Side-chain changes in a minibinder against Plasmodium knowlesi alpha-tubulin N-acetyltransferase

The target was alpha-tubulin N-acetyltransferase from the malaria parasite Plasmodium knowlesi, possibly a single domain of the full protein. Its site was a patch of strands and adjoining loops, met by the second helix of a 67-residue minibinder. None of these binders was made or assayed, so all structures and binding effects are predictions.

Target sequence: MNIPPEKMHNLEIKKHSRVDLLLLRSSDFHSFRKLQRDVDEMGLLSSTEQHLSGILTTLDNITDQDNTLYCLTQEGELIGMLKIGTKRLYLYNGKDLHCRSCACLLDFYIQRNFRKRGLGLELFNFMLKDKAISPSRLCYDNPSYKLQSFLKKHFSPCALIKQPNNFVIFAEYFGEPEMGPFGQ

Starting binder: LSRAERREILRRKRKTERQIAKVKRQLAEIRKEAAAGPSAEIARRFDERFFELGRLKNERIDLEEQL

The two are predicted to dock like this:
């Protein structure tokens, strides 16, 4: 196994579930603390850029809320992250409200200096493959204009539809067979 | 969760439940107006109230999860 140009820039994507973080904390506390500082700092950058009153992502809230965090690094430096989780939500299909357990994109951030290079798409596609889920089966939590443009560009010609509490879904969300979160 | 925090969450939940009931009545009234004479304005009012119902139900879920 010697793929020279692939890790030329030392780009890596790593998944952190609750279980992964609990194991890391107990087995390699120094690496856990470094990850925590890096994630918490990027969470502040993300929330500040979005002009939010609170921080959406900390390493603690991944564990506390049983979310999954995907971290993109270059040469060991955290340059992007994506948070996904499950929420019970009432969604409006144009006729009725339906309560279901929804797979949700909760935060998605790439540092400004690394944007427009396809890295956001790589991170997003990694999550889709890992979770075995279509982008049309996700609920997007208060997506920025930039994220909405990204979704339209890469994944669907169909409209994005506003939902209660500033969630957004693809128009075809309800056209798929009923299933639990993360692709039954 | 302290007793005071629990009491505040329950107070907010009861308020949210009263608001849900109010919006359901408003939706019923709008349905009556639509039956008497449908219009784009009535449809927009219905959608806005239904959207508010969704927000209140989601707020109730969030409050319940804090208990």
């Amino acid at each position: 196994m010697n793929i020279p140009p692939e890790k030329m820039h030392n780009l890596e994507i790593k998944k952190h579930s609750r279980v992964d973080l609990l194991l890391l904390r107990s087995s390699d506390f120094h690496s856990f603390r470094k990850l925590q500082r890096d994630v918490d700092e990027m969470g502040l950058l993300s929330s500040t850029e979005q002009h939010l009153s609170g921080i959406l992502t900390t390493l603690d809230n991944i564990t506390d809320q049983d979310n999954t965090l995907y971290c993109l690094t270059q040469e060991g430096e955290l340059i992007g992250m994506l948070k996904i989780g499950t929420k019970r939500l009432y969604l409006y299909n144009g006729k009725d409200l339906h309560c279901r357990s929804c797979a949700c994109l909760l935060d998605f951030y790439i540092q400004r200096n690394f944007r427009k290079r396809g890295l956001g798409l790589e991170l997003f596609n990694f999550m889709l493959k890992d979770k075995a889920i279509s982008p049309s089966r996700l609920c997007y939590d208060n997506p920025s204009y930039k994220l909405q443009s990204f979704l339209k560009k890469h994944f669907s010609p169909c409209a994005l539809i506003k939902q209660p509490n500033n969630f957004v879904i693809f128009a075809e969300y309800f056209g798929e067979p009923e299933m639990g979160p993360f692709g039954q | 969760l302290s007793r005071a925090e629990r009491r505040e969450i329950l107070r907010r939940k009861r308020k949210t439940e009263r608001q849900i009931a109010k919006v359901k009545r408003q939706l019923a009234e709008i349905r009556k107006e639509a039956a008497a004479g449908p219009s784009a304005e009535i449809a927009r009012r219905f959608d806005e109230r239904f959207f508010e119902l969704g927000r209140l139900k989601n707020e109730r879920i969030d409050l319940e999860e804090q208990l």

The site comprised target residues from Arg88 to Cys99 and from Lys162 to Asn165. On the starting binder, Asp47, Phe50, Leu53, Lys57 and Ile61 faced the first stretch, Phe51 and Arg55 faced the second, and Asn58 reached both. Each mutant was built on the best design so far and compared with it.

Phe51→Gln/Lys57→Tyr was predicted to weaken binding greatly. Originally, Phe51 lay against the target's Lys162, Gln163 and Pro164, and Lys57 against its Tyr90. The mutant could not be placed reliably on the target, so there were no new contacts to interpret, and this pair alone could not show which change was responsible. Both were dropped.

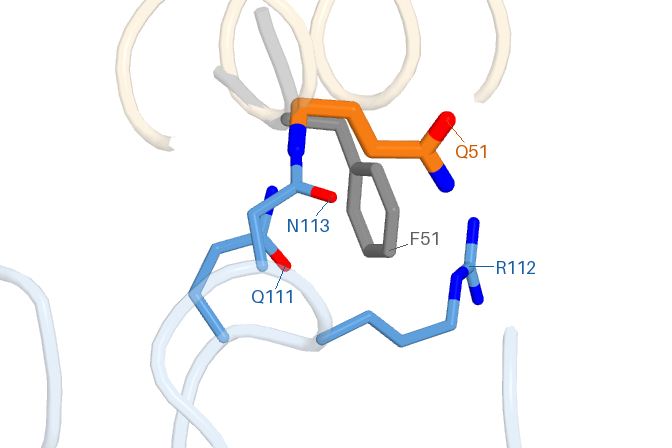
Phe51→Gln, with the old binder laid onto the new pose, showing the old side chain in gray, the new one in orange and target Gln111, Arg112 and Asn113 in blue. Here and below, any dashes link polar atoms that lie close in one sampled model; the text follows the consensus of the predictions, so the two can differ.

Phe51→Trp was predicted to be harmless, but no improvement. The larger ring kept the same three target neighbors and also reached Tyr92, while binder Asp47 lost its hydrogen bond to that tyrosine. The gain and loss may have offset each other, and the starting design stayed.

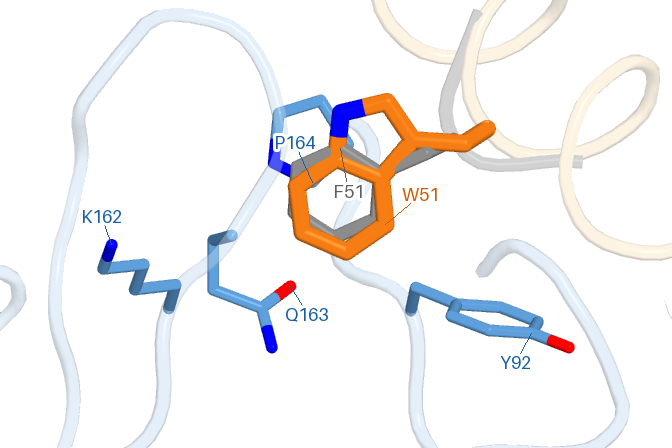
Phe51→Trp beside target Tyr92, Lys162, Gln163 and Pro164.

Phe51→Met/Ile61→Leu outperformed the starting design in silico. Met51 still touched target Gln163 and Pro164 but gave up Lys162, and Leu61 sat against target Arg88 and Tyr90 as isoleucine had. Flexible methionine may have fitted more easily than a rigid ring, and leucine generally suits a helix better than isoleucine, but the credit could not be divided. This mutant became the best design so far.

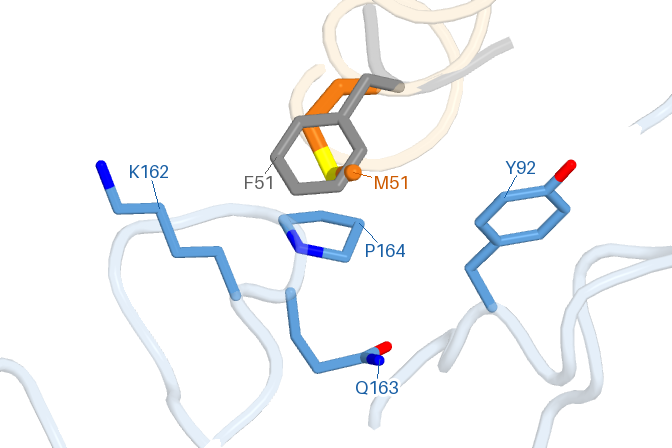
Phe51→Met with target Tyr92, Lys162, Gln163 and Pro164.

Lys57→Val was expected to reduce affinity sharply. Lysine had rested against target Tyr90, whereas the mutant had no dependable bound arrangement. A plausible reading is that lysine's long hydrocarbon stem could cover an aromatic ring that short, branched valine could not. Lysine was retained.

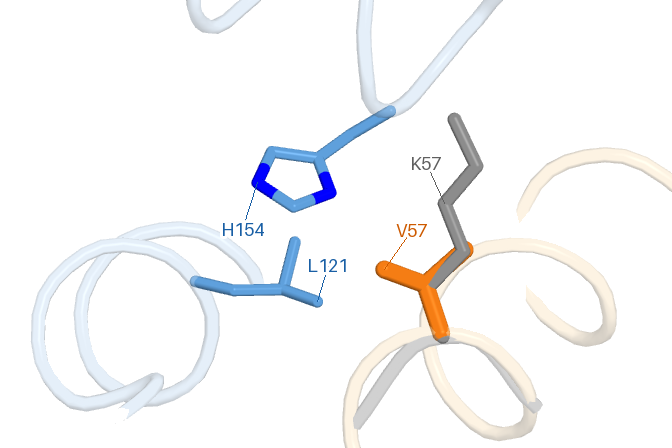
Lys57→Val, with the old binder laid onto the new pose and target Leu121 and His154 drawn.

Phe50→Val was computed to be strongly favorable. Phenylalanine had contacted target Tyr92, Asp96 and Leu97. Valine kept the tyrosine and leucine but no longer reached the aspartate, and the binder's neighboring Met51 now touched Tyr92. Removing a bulky ring may have let this part of the helix settle more comfortably. Val50 was carried forward with Met51 and Leu61.

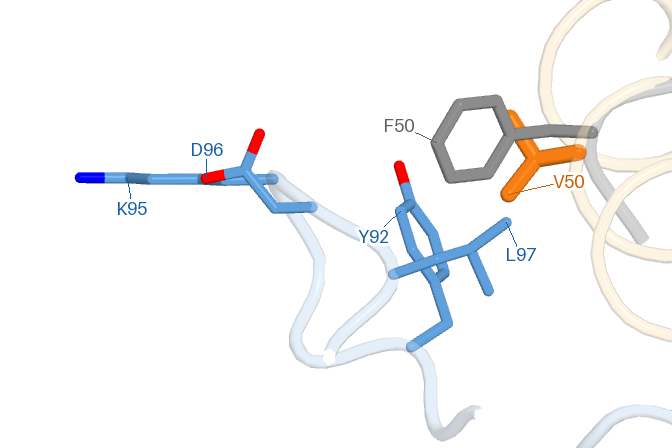
Phe50→Val near target Tyr92, Lys95, Asp96 and Leu97.

Met51→Val was predicted to be very harmful. Methionine had spanned target Tyr92, Gln163 and Pro164, but valine only grazed the proline, apparently too short to bridge the two stretches. Binder Arg55 and Asn58 also lost their packing against target Asn165 and Leu89, respectively. New contacts from binder Ile30, Ala34 and Ile42 to target Phe182, outside the main site, did not compensate, and methionine stayed.

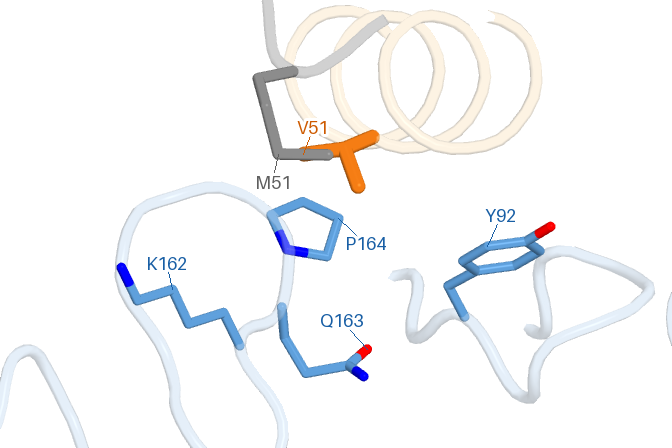
Met51→Val with target Tyr92, Lys162, Gln163 and Pro164.

Arg55→Gln/Lys57→Met left predicted binding about where it was. Glutamine took over arginine's contact with target Asn165, and methionine took over lysine's with target Tyr90. Two positive charges were removed with little net effect, suggesting that reach mattered more than charge here. Neither change was adopted.

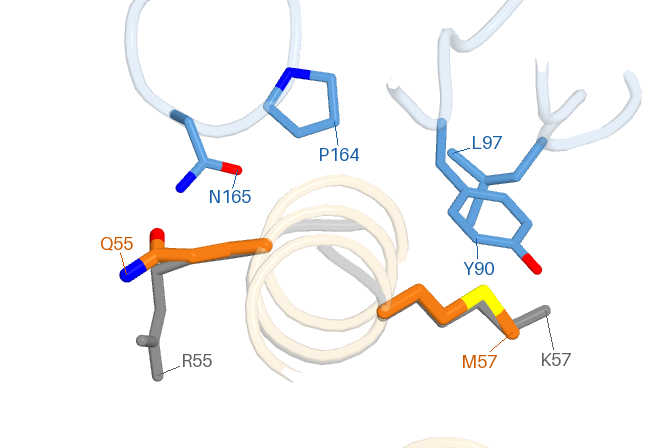
Arg55→Gln/Lys57→Met alongside target Tyr90, Leu97, Pro164 and Asn165.

Leu53→Phe underperformed the best design so far in silico. Both side chains lay against target Leu97, and binder Ala43 picked up a contact with target Phe182. These contacts did not explain the decline, although a flat ring may have matched Leu97 less well in shape. Leucine was kept.

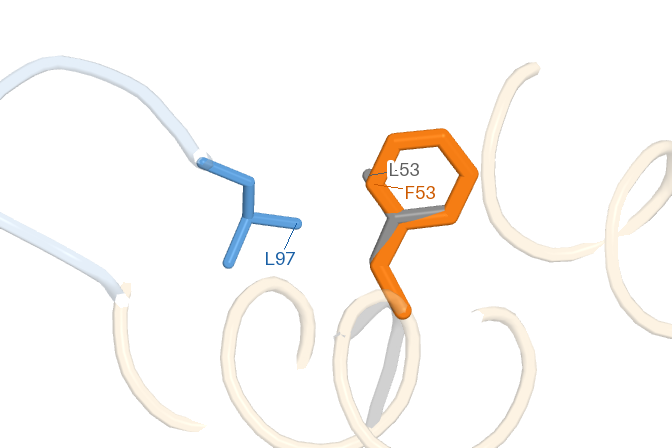
Leu53→Phe next to target Leu97.

Met51→Tyr was computed to be unfavorable. Tyrosine preserved the contacts with target Tyr92, Gln163 and Pro164, added Lys162 and formed a hydrogen bond to that residue's backbone. Binder Ala40 also met target Phe182. The added contacts gave no clear reason for the loss, but fitting a rigid ring or stripping water from its hydroxyl may have cost more than they returned. The change was discarded.

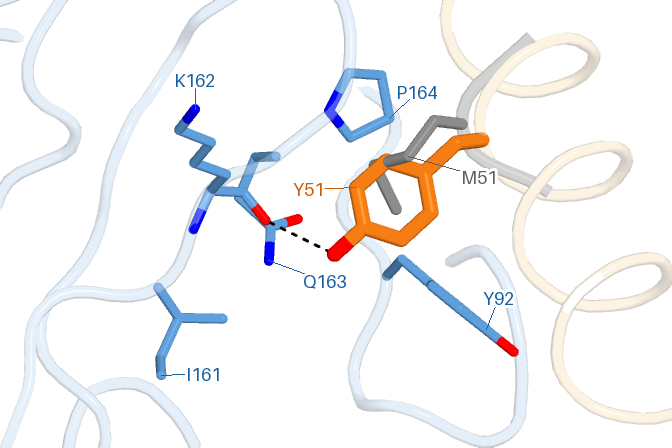
Met51→Tyr among target Tyr92, Ile161, Lys162, Gln163 and Pro164.

Arg55→His was expected to leave affinity essentially unchanged. Histidine stayed against target Asn165 and added a hydrogen bond to it, while binder Asp47 gained contact with target Tyr92. An interface hydrogen bond often just replaces one to water, which might account for the lack of benefit. Arginine remained.

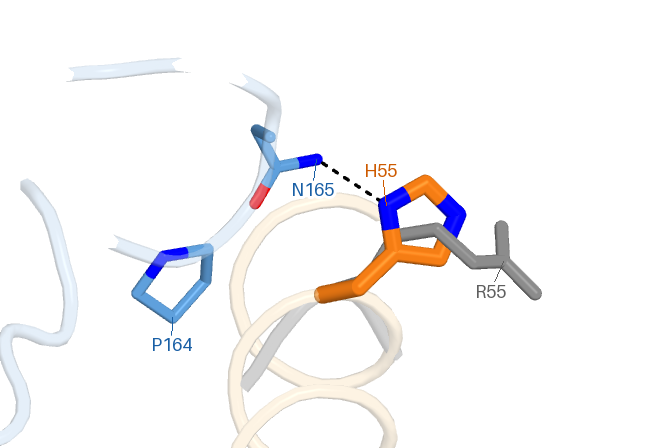
Arg55→His beside target Pro164 and Asn165.

Lys57→Tyr was predicted to strengthen binding slightly. Tyrosine held lysine's contact with target Tyr90 and extended to Leu97, probably offering both a broader nonpolar face. It joined the best design so far. The result also pointed to Gln51 as the likelier problem in the first mutant, though the surrounding binder sequence had since changed.

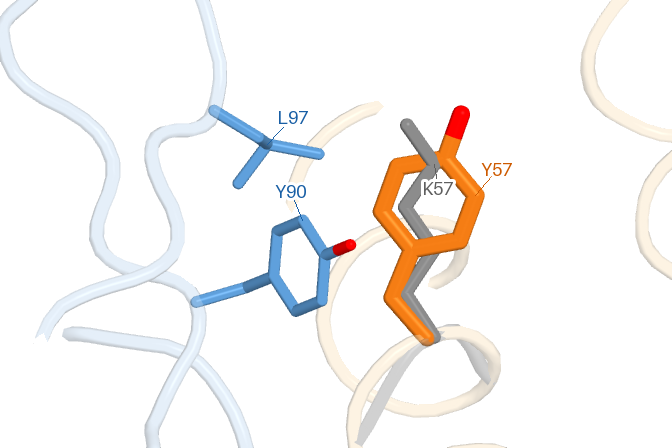
Lys57→Tyr with target Tyr90 and Leu97.

Asn58→Trp was computed to be highly unfavorable. Asparagine had nestled against target Leu89 and made hydrogen bonds to the backbone of Tyr90 and to Asn165, linking both stretches of the site. With tryptophan, no trustworthy placement of the binder emerged. Its large ring cannot both donate and accept hydrogen bonds as an amide does, and probably did not fit the space. Asparagine stayed.

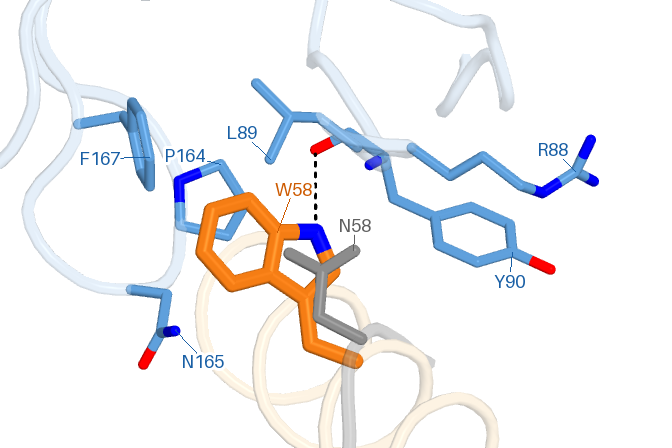
Asn58→Trp with target Arg88, Leu89, Tyr90, Pro164, Asn165 and Phe167.

Leu53→Ile was predicted to weaken binding. Leucine had packed against target Leu97, which isoleucine hardly reached. Binder Val50 also lost Leu97, Met51 lost target Tyr92 and Arg55 lost target Asn165, although Met51 and Asn58 gained packing against target Lys162 and Tyr90, respectively. Moving the side-chain branch closer to the backbone seemed to shift the whole helix on the site. Leucine was again retained.

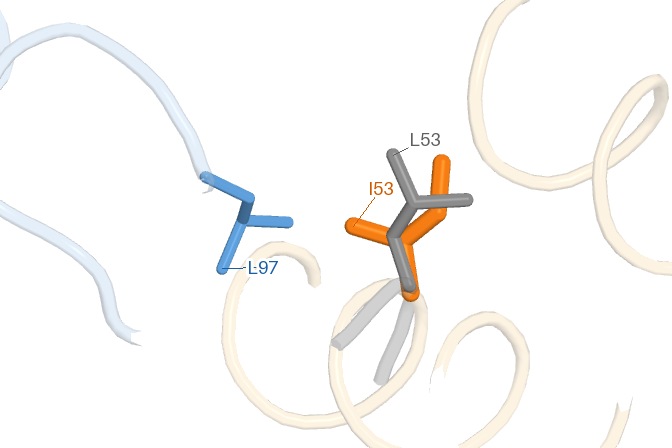
Leu53→Ile next to target Leu97.

Val50→Met was expected to enhance affinity slightly. Methionine kept target Tyr92 and Leu97 and added Asp96. Binder Asp47 gained both packing and a hydrogen bond with Tyr92, and Met51 reached target Lys162. Since phenylalanine had also touched Asp96, its drawback was more likely bulk or rigidity than that contact. The change was kept.

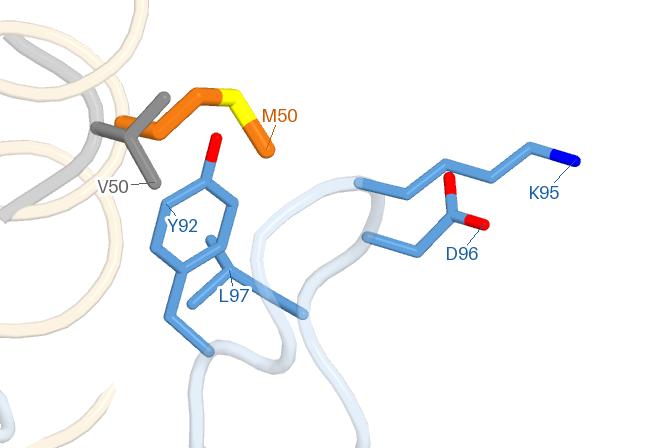
Val50→Met near target Tyr92, Lys95, Asp96 and Leu97.

The best design overall carried Phe50→Met/Phe51→Met/Lys57→Tyr/Ile61→Leu. It far outperformed the starting binder in silico, and its interface was predicted with confidence.

Final binder: LSRAERREILRRKRKTERQIAKVKRQLAEIRKEAAAGPSAEIARRFDERMMELGRLYNERLDLEEQL

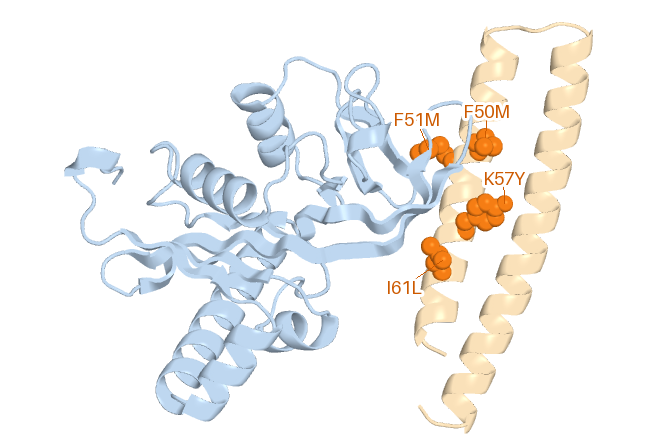
The whole final complex, with the target in pale blue, the binder in pale orange and the side chains that differ from the start as orange spheres.

For this target, the predictions favored a helix that laid mostly nonpolar side chains over Tyr90, Tyr92, Leu97 and Pro164. Binder Asn58 supplied hydrogen bonds to the target's Tyr90 backbone and Asn165, and Asp47, which was never varied, supplied one to Tyr92. Binder position 50 did best without a ring, with methionine slightly ahead of valine. Position 51 favored long, flexible methionine, and 53 favored leucine. Position 57 called for enough length to cover target Tyr90, with tyrosine narrowly preferred. Position 55 tolerated several polar side chains, while leucine at 61 was supported only together with Met51.

The predictions argued against valine at 51 or 57, phenylalanine at 50 or 53, isoleucine at 53, tryptophan at 58, and tyrosine or probably glutamine at 51. They appeared to reward side chains of suitable length and shape more consistently than additional contacts or hydrogen bonds.